Biochemist: The target is a DUF3887 domain-containing protein from Mycolicibacterium bacteremicum: MPPTAAAEVAPDQVALSTLDEIVRGDFPAAAAEFNPTMKMFLSPPALQQSWDMYQQMFGRYVSHGMPENIARGDATVVNVPLQMAQRPGQFRLTVQPDGSVASLTFLREGVPVP

The starting nanobody is: QVQLQESGGGLVQPGGSLRLSCAASGSISEDDMIGWYRQAPGKQREPVAISIMAFFPTYAEPVKGRFTISRDNAQNKVYLQMNSLKPEDTAVYYCWLFGGSTVTDSWGQGTQVTVSS

Predicted structure:
Amino acid sequence: MPPTAAAEVAPDQVALSTLDEIVRGDFPAAAAEFNPTMKMFLSPPALQQSWDMYQQMFGRYVSHGMPENIARGDATVVNVPLQMAQRPGQFRLTVQPDGSVASLTFLREGVPVP
Amino acid sequence: QVQLQESGGGLVQPGGSLRLSCAASGSISEDDMIGWYRQAPGKQREPVAISIMAFFPTYAEPVKGRFTISRDNAQNKVYLQMNSLKPEDTAVYYCWLFGGSTVTDSWGQGTQVTVSS
């Protein structure tokens, strides 16, 4: 019996790919997975401004830690620890079942997932 | 669900200012998106300003430099300071909250802003 390979959405990979695109400065690529509401509100220039301001407050990006997936109904909240040059932070993404991004935030360390 | 209630709308002359307030019934988390949308007659509801982190906001192009969003998480309130108002700013303004971790949204009932000479 051959194995059945059904590839489902991997929310942590969506989050890490999005973070990589942000860190590389490819904000259009990062925004490509946003759902329609996020695309309207958080345009590539707005996302760039958000990241630039975050780095002004937290220092330049250094690395990220292991993503953590937290189930919330059909969606998954992915929390990715960030090592920034001046203080640690978190990158938090909400991934819907279809793989689109419903929310994206840059946070200080210690903000709990509600 | 967080309940949202707007206030502060009204009639103002071009060039004038208004400050909208939005009171939330519960705590606003730092990972919540909260902000303002507007809907002019015959048009789709559109984003105006949102706070996606406690310390920086984003704005739609037509309002940049004129509108300022702020949030007071301790009092569970969000504000929209609108300066240099223009007739095209005439709309019903809605407070909006999206719980990033709850994946739910809440809308206020809206407050009318009319900019007319």

Structural biologist: All structures and binding effects here are computed, not measured, and may be mistaken.

Biochemist: The first candidate is S29Y/T58V, in the binder's CDR1 and CDR2, numbering sequentially along each chain. Does it show enhanced predicted affinity over the start, which has no reliable pose?

Structural biologist: Yes, greatly enhanced, and it becomes the parent sequence. Y29 rests against target P114, while V58 grazes target F41. An aromatic ring against proline could anchor CDR1, though either mutation may contribute.

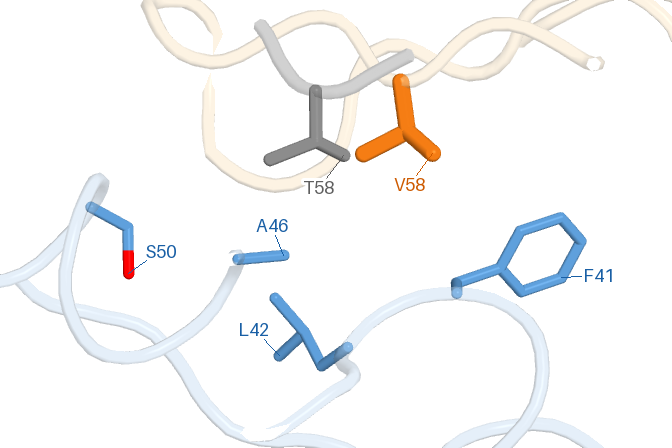
T58V near target F41 and L42, with the old side chain gray, the new one orange and target residues blue. These views use one predicted model apiece and draw its polar contacts as dashes; the discussion ignores those that don't recur across predictions.

Biochemist: In E30D/I52P, the old glutamate pairs with target R108 and touches V111, and the isoleucine lies against target F41 and L42. Is modelled binding tighter or looser?

Structural biologist: Much looser. D30 keeps both partners, but P52 leaves the hydrophobic pair and only brushes target L104 and T105. Binder F56 also loses target Q49. Proline may distort CDR2, although its effect isn't isolated.

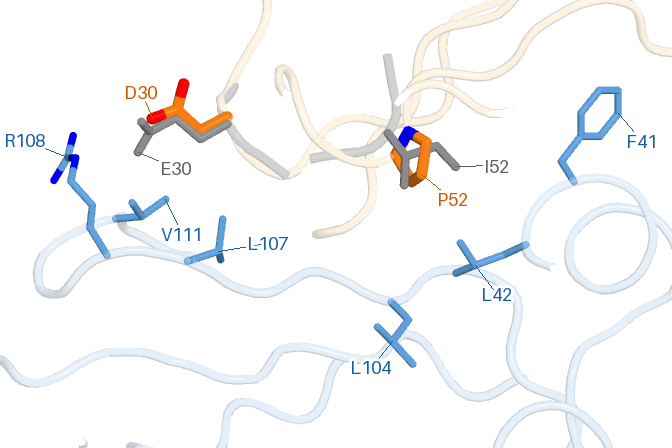
E30D/I52P with target F41, L42, R108 and V111.

Biochemist: Y29N/S101A changes two residues touching target P114, with S101 also making a backbone hydrogen bond to target R72. Does it compromise predicted binding?

Structural biologist: Yes, severely, leaving no dependable pose. Losing the ring, the serine hydroxyl or both could be responsible.

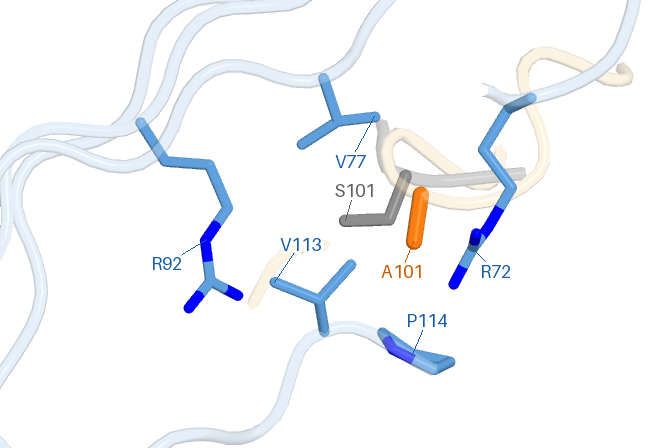
S101A near target R72 and P114.

Biochemist: In CDR3, G100 makes a backbone hydrogen bond to target T94. Does G100H enhance computed affinity?

Structural biologist: No, it diminishes it. Histidine keeps that bond, contacts target R92, L93 and S103, and hydrogen-bonds to S103. However, binder F56 loses target Q49 and S50, so accommodating a large residue against the strands may pull CDR2 away from the helix.

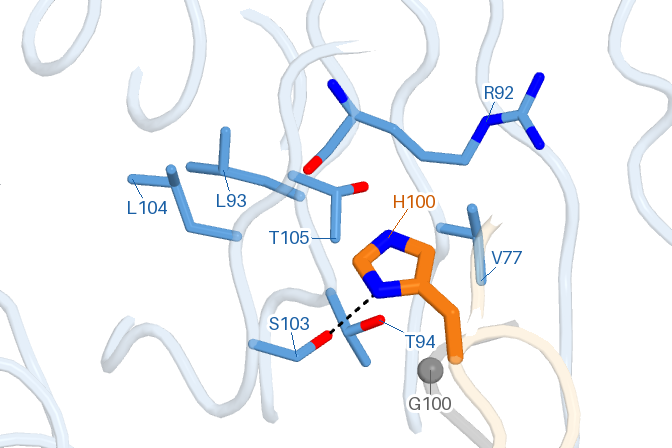
G100H among target R92, L93, T94 and S103.

Biochemist: Y29I alone replaces the ring lying on target P114. Should we expect tighter or looser binding?

Structural biologist: Far looser in the prediction, with no convincing pose. Isoleucine is hydrophobic too, so this position probably depends on tyrosine's flat ring, reach or hydroxyl.

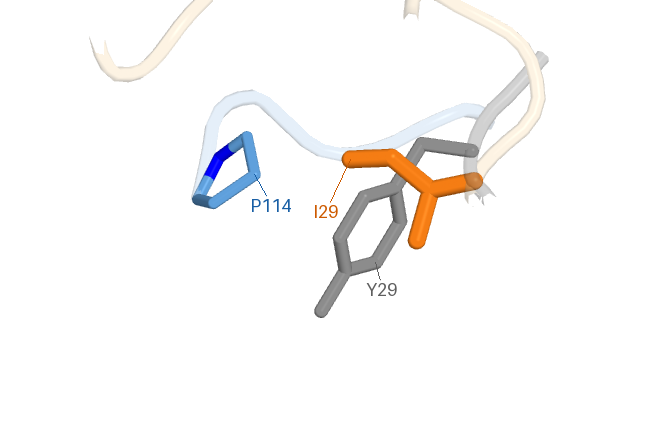
Y29I beside target P114.

Biochemist: G100A adds a methyl group where the binder's backbone bonds to target T94. Does that compromise modelled binding?

Structural biologist: No, it's a large improvement, and this becomes the parent sequence. A100 simply keeps the bond. Elsewhere, binder D31, F55 and S101 gain packing against target P114, S50 and R72, respectively. D31 loses packing against target R92 and L107, and binder P47 loses target M40. Those exchanges don't clearly explain the gain; alanine may steady the loop without histidine's bulk.

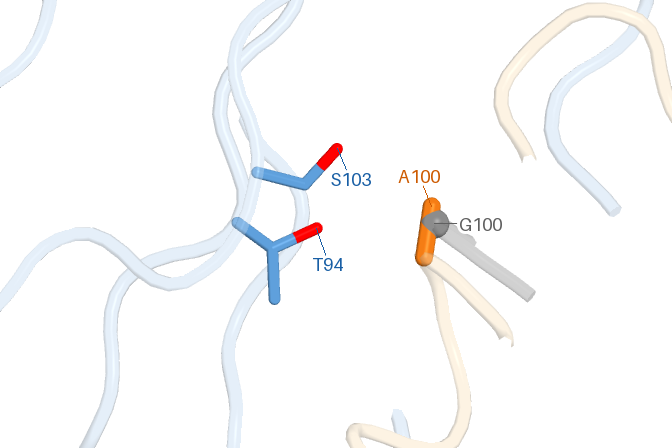
G100A beside target T94 and S103.

Biochemist: E30W/I50N replaces the glutamate contacting target R108 and V111, and an isoleucine against target F41. Is predicted affinity enhanced?

Structural biologist: No, sharply diminished, and the pose shifts. W30 loses the salt bridge and just skims target L107 and V111. N50 still touches F41 and hydrogen-bonds to its backbone, but binder M53 loses target L104 and T105. The new bond apparently cannot offset the lost charge pairing and disturbed packing.

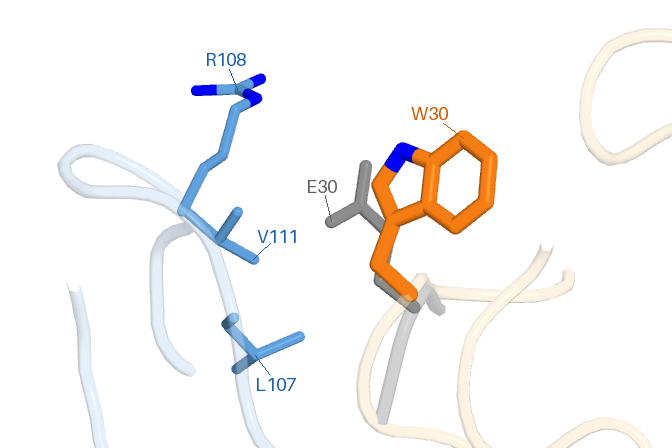
E30W near target L107, R108 and V111.

Biochemist: For F55Y/S101T, the phenylalanine sits among target S50, M53, Y54, M57 and F106, and the serine touches target R72. Is computed binding tighter or looser?

Structural biologist: Neither; it's about the same, so the parent sequence stays. Y55 hydrogen-bonds to the backbone of target S50 but loses F106. T101 adds target V77 and P114, while binder F98 loses target A102. The gains and losses may cancel.

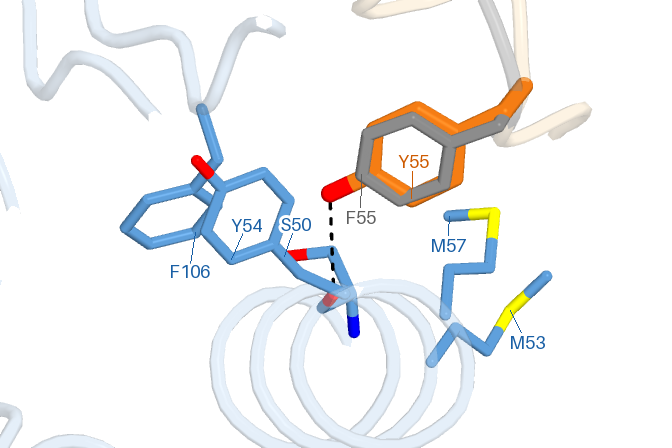
F55Y among target S50, M53, Y54, M57 and F106.

Biochemist: Binder D31 forms a salt bridge with target R92 and touches P114, while binder M33 meets target M38. Does D31L/M33F compromise predicted binding?

Structural biologist: Yes, badly, and no trustworthy pose emerges. Leucine cannot pair with arginine's charge, and phenylalanine may crowd position 33, but their effects can't be separated here.

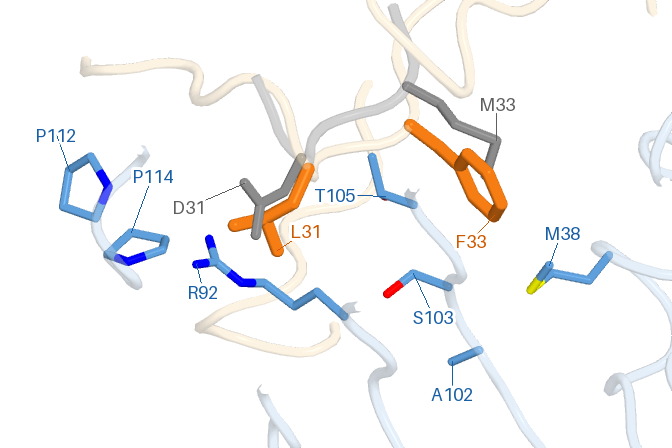
D31L/M33F with target M38, R92 and P114.

Biochemist: M33K/P57A changes that methionine against target M38 and a CDR2 proline with no consistent target contact. Does modelled affinity rise?

Structural biologist: Yes, it rises, and both mutations join the parent sequence. K33 hydrogen-bonds to target S103, while A57 still has no steady partner. Binder D31 regains packing against target R92 and L107, and binder P47 against target M40, though contacts with target L42 and A102 are lost elsewhere. Lysine's long, polar-tipped chain may suit the serine, or removing proline may relax CDR2.

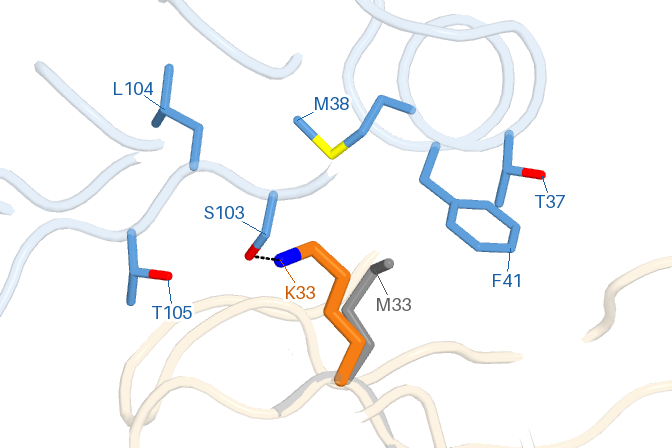
M33K near target M38 and S103.

Biochemist: Binder D31 now lies against target R92, T105, L107 and P114, retaining its salt bridge. Is D31Y predicted to bind more tightly or more loosely?

Structural biologist: Much more loosely, without a reliable pose. This single mutation suggests that the site needs a small acidic residue facing target R92, and that a large ring is no substitute.

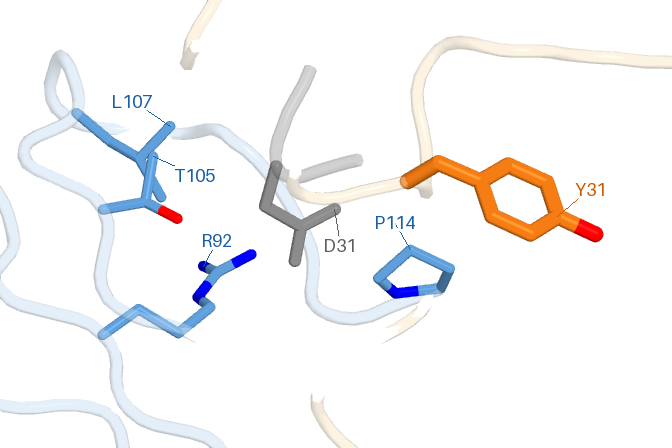
D31Y laid onto the earlier design's pose, near target R92, T105, L107 and P114.

Biochemist: Binder E30 pairs with target R108 and touches L107 and V111, while binder V103 meets target Q96. Does E30K/V103I weaken computed binding?

Structural biologist: Yes, drastically, and the pose becomes uncertain. Lysine facing arginine would plausibly be repelled, although the larger isoleucine could contribute too.

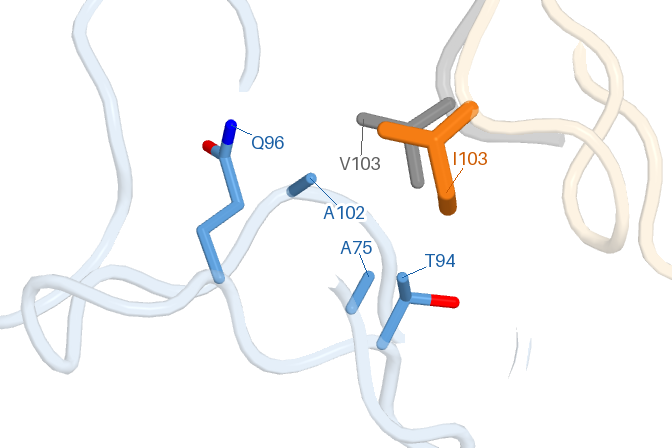
V103I laid onto the earlier design's pose, near target Q96 and A102.

Biochemist: F55N/F56L replaces the ring in the pocket around target Y54, M57 and F106, and its neighbour along target A46, Q49, S50 and M53. Is expected affinity enhanced?

Structural biologist: No, greatly diminished. N55 only brushes target M53 and M57, and L56 keeps just target Q49 and S50. The smaller side chains probably leave too much of this hydrophobic helical surface uncovered.

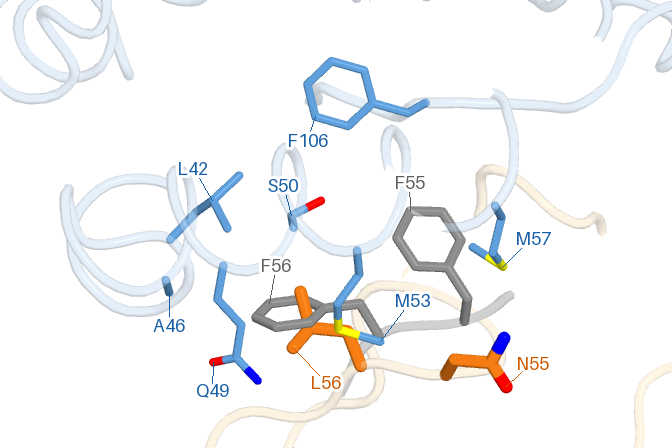
F55N/F56L with target Q49, S50, M53, M57 and F106.

Biochemist: E30D/F56Y shortens the acid beside target L107, R108 and V111, and adds a hydroxyl to the ring along that helix. Is predicted binding tighter or looser?

Structural biologist: Looser. Y56 keeps the helix contacts and adds a hydrogen bond to target Q49. D30 retains the salt bridge and target V111 but loses L107. Glutamate's reach may matter, or the hydroxyl may cost more to remove from water than its bond repays.

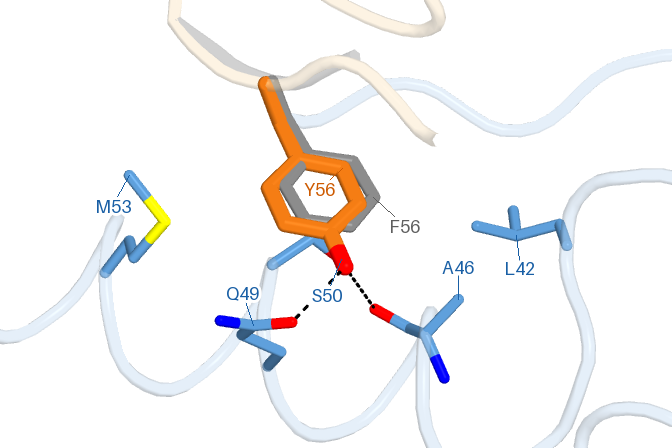
F56Y alongside target A46, Q49, S50 and M53.

Biochemist: E30N alone puts a neutral amide in place of the acid paired with target R108. Does it compromise modelled binding?

Structural biologist: Yes, it does. N30 touches only target V111, binder D31 loses target T105 and L107, and binder P47 loses target M40. Glutamate's charge and length probably help seat CDR1 together.

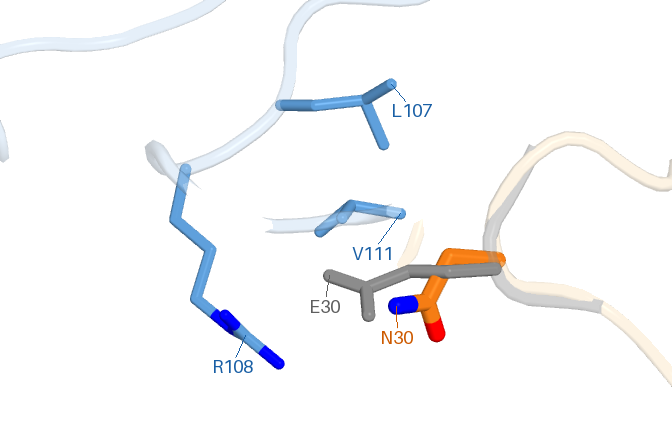
E30N beside target L107, R108 and V111.

Biochemist: The binder's own M53 reaches target S50, L104, T105 and F106. Does M53L enhance predicted affinity?

Structural biologist: No, it lowers it. L53 keeps only target T105 and F106, and binder F55 loses target S50. Flexible, unbranched methionine seems to span the space between helix and strand better than leucine.

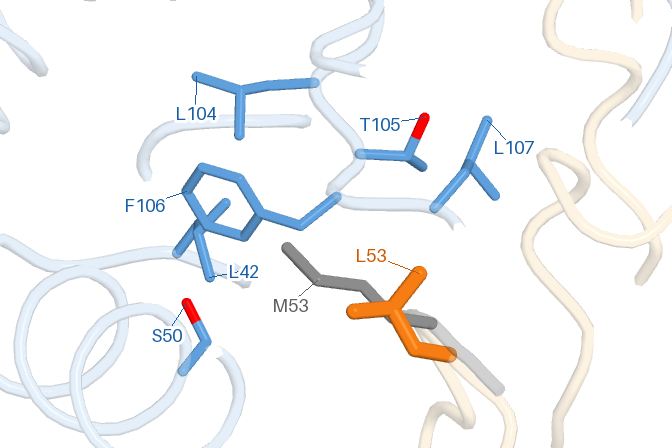
M53L among target S50, L104, T105 and F106.

Biochemist: Which candidate is best overall?

Structural biologist: The one carrying S29Y/M33K/P57A/T58V/G100A. It has a confidently modelled interface and is predicted to bind far better than the start: QVQLQESGGGLVQPGGSLRLSCAASGSIYEDDKIGWYRQAPGKQREPVAISIMAFFAVYAEPVKGRFTISRDNAQNKVYLQMNSLKPEDTAVYYCWLFGASTVTDSWGQGTQVTVSS

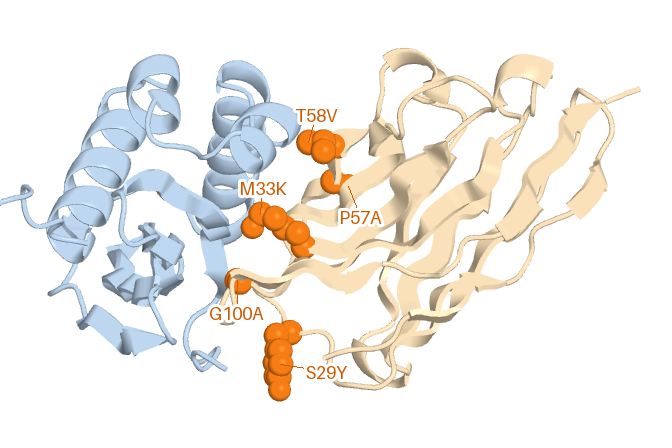
The final complex, with the target pale blue, the binder pale orange and side chains that differ from the start as orange spheres.

Biochemist: What does this target want from a binder?

Structural biologist: In CDR1, the predictions favor tyrosine at 29 against target P114, glutamate at 30 facing target R108, and aspartate at 31 facing target R92. Lysine at 33 reaches target S103, though its benefit appears only together with alanine at 57.

In CDR2, they favor hydrophobic coverage: isoleucines at 50 and 52 around target F41, methionine at 53 between helix and strand, and aromatic rings at 55 and 56 along the helix. Binder Y37, P47, V58 and W96 also surround F41. In CDR3, alanine suits position 100 better than glycine or histidine, with its backbone bonded to target T94.

They argue against removing the CDR1 acids, giving up the rings at 29, 55 and 56, or introducing proline or asparagine for the CDR2 isoleucines, although several of those lessons rest on paired mutations. An extra hydrogen bond is no assurance of better predicted binding when existing packing is lost.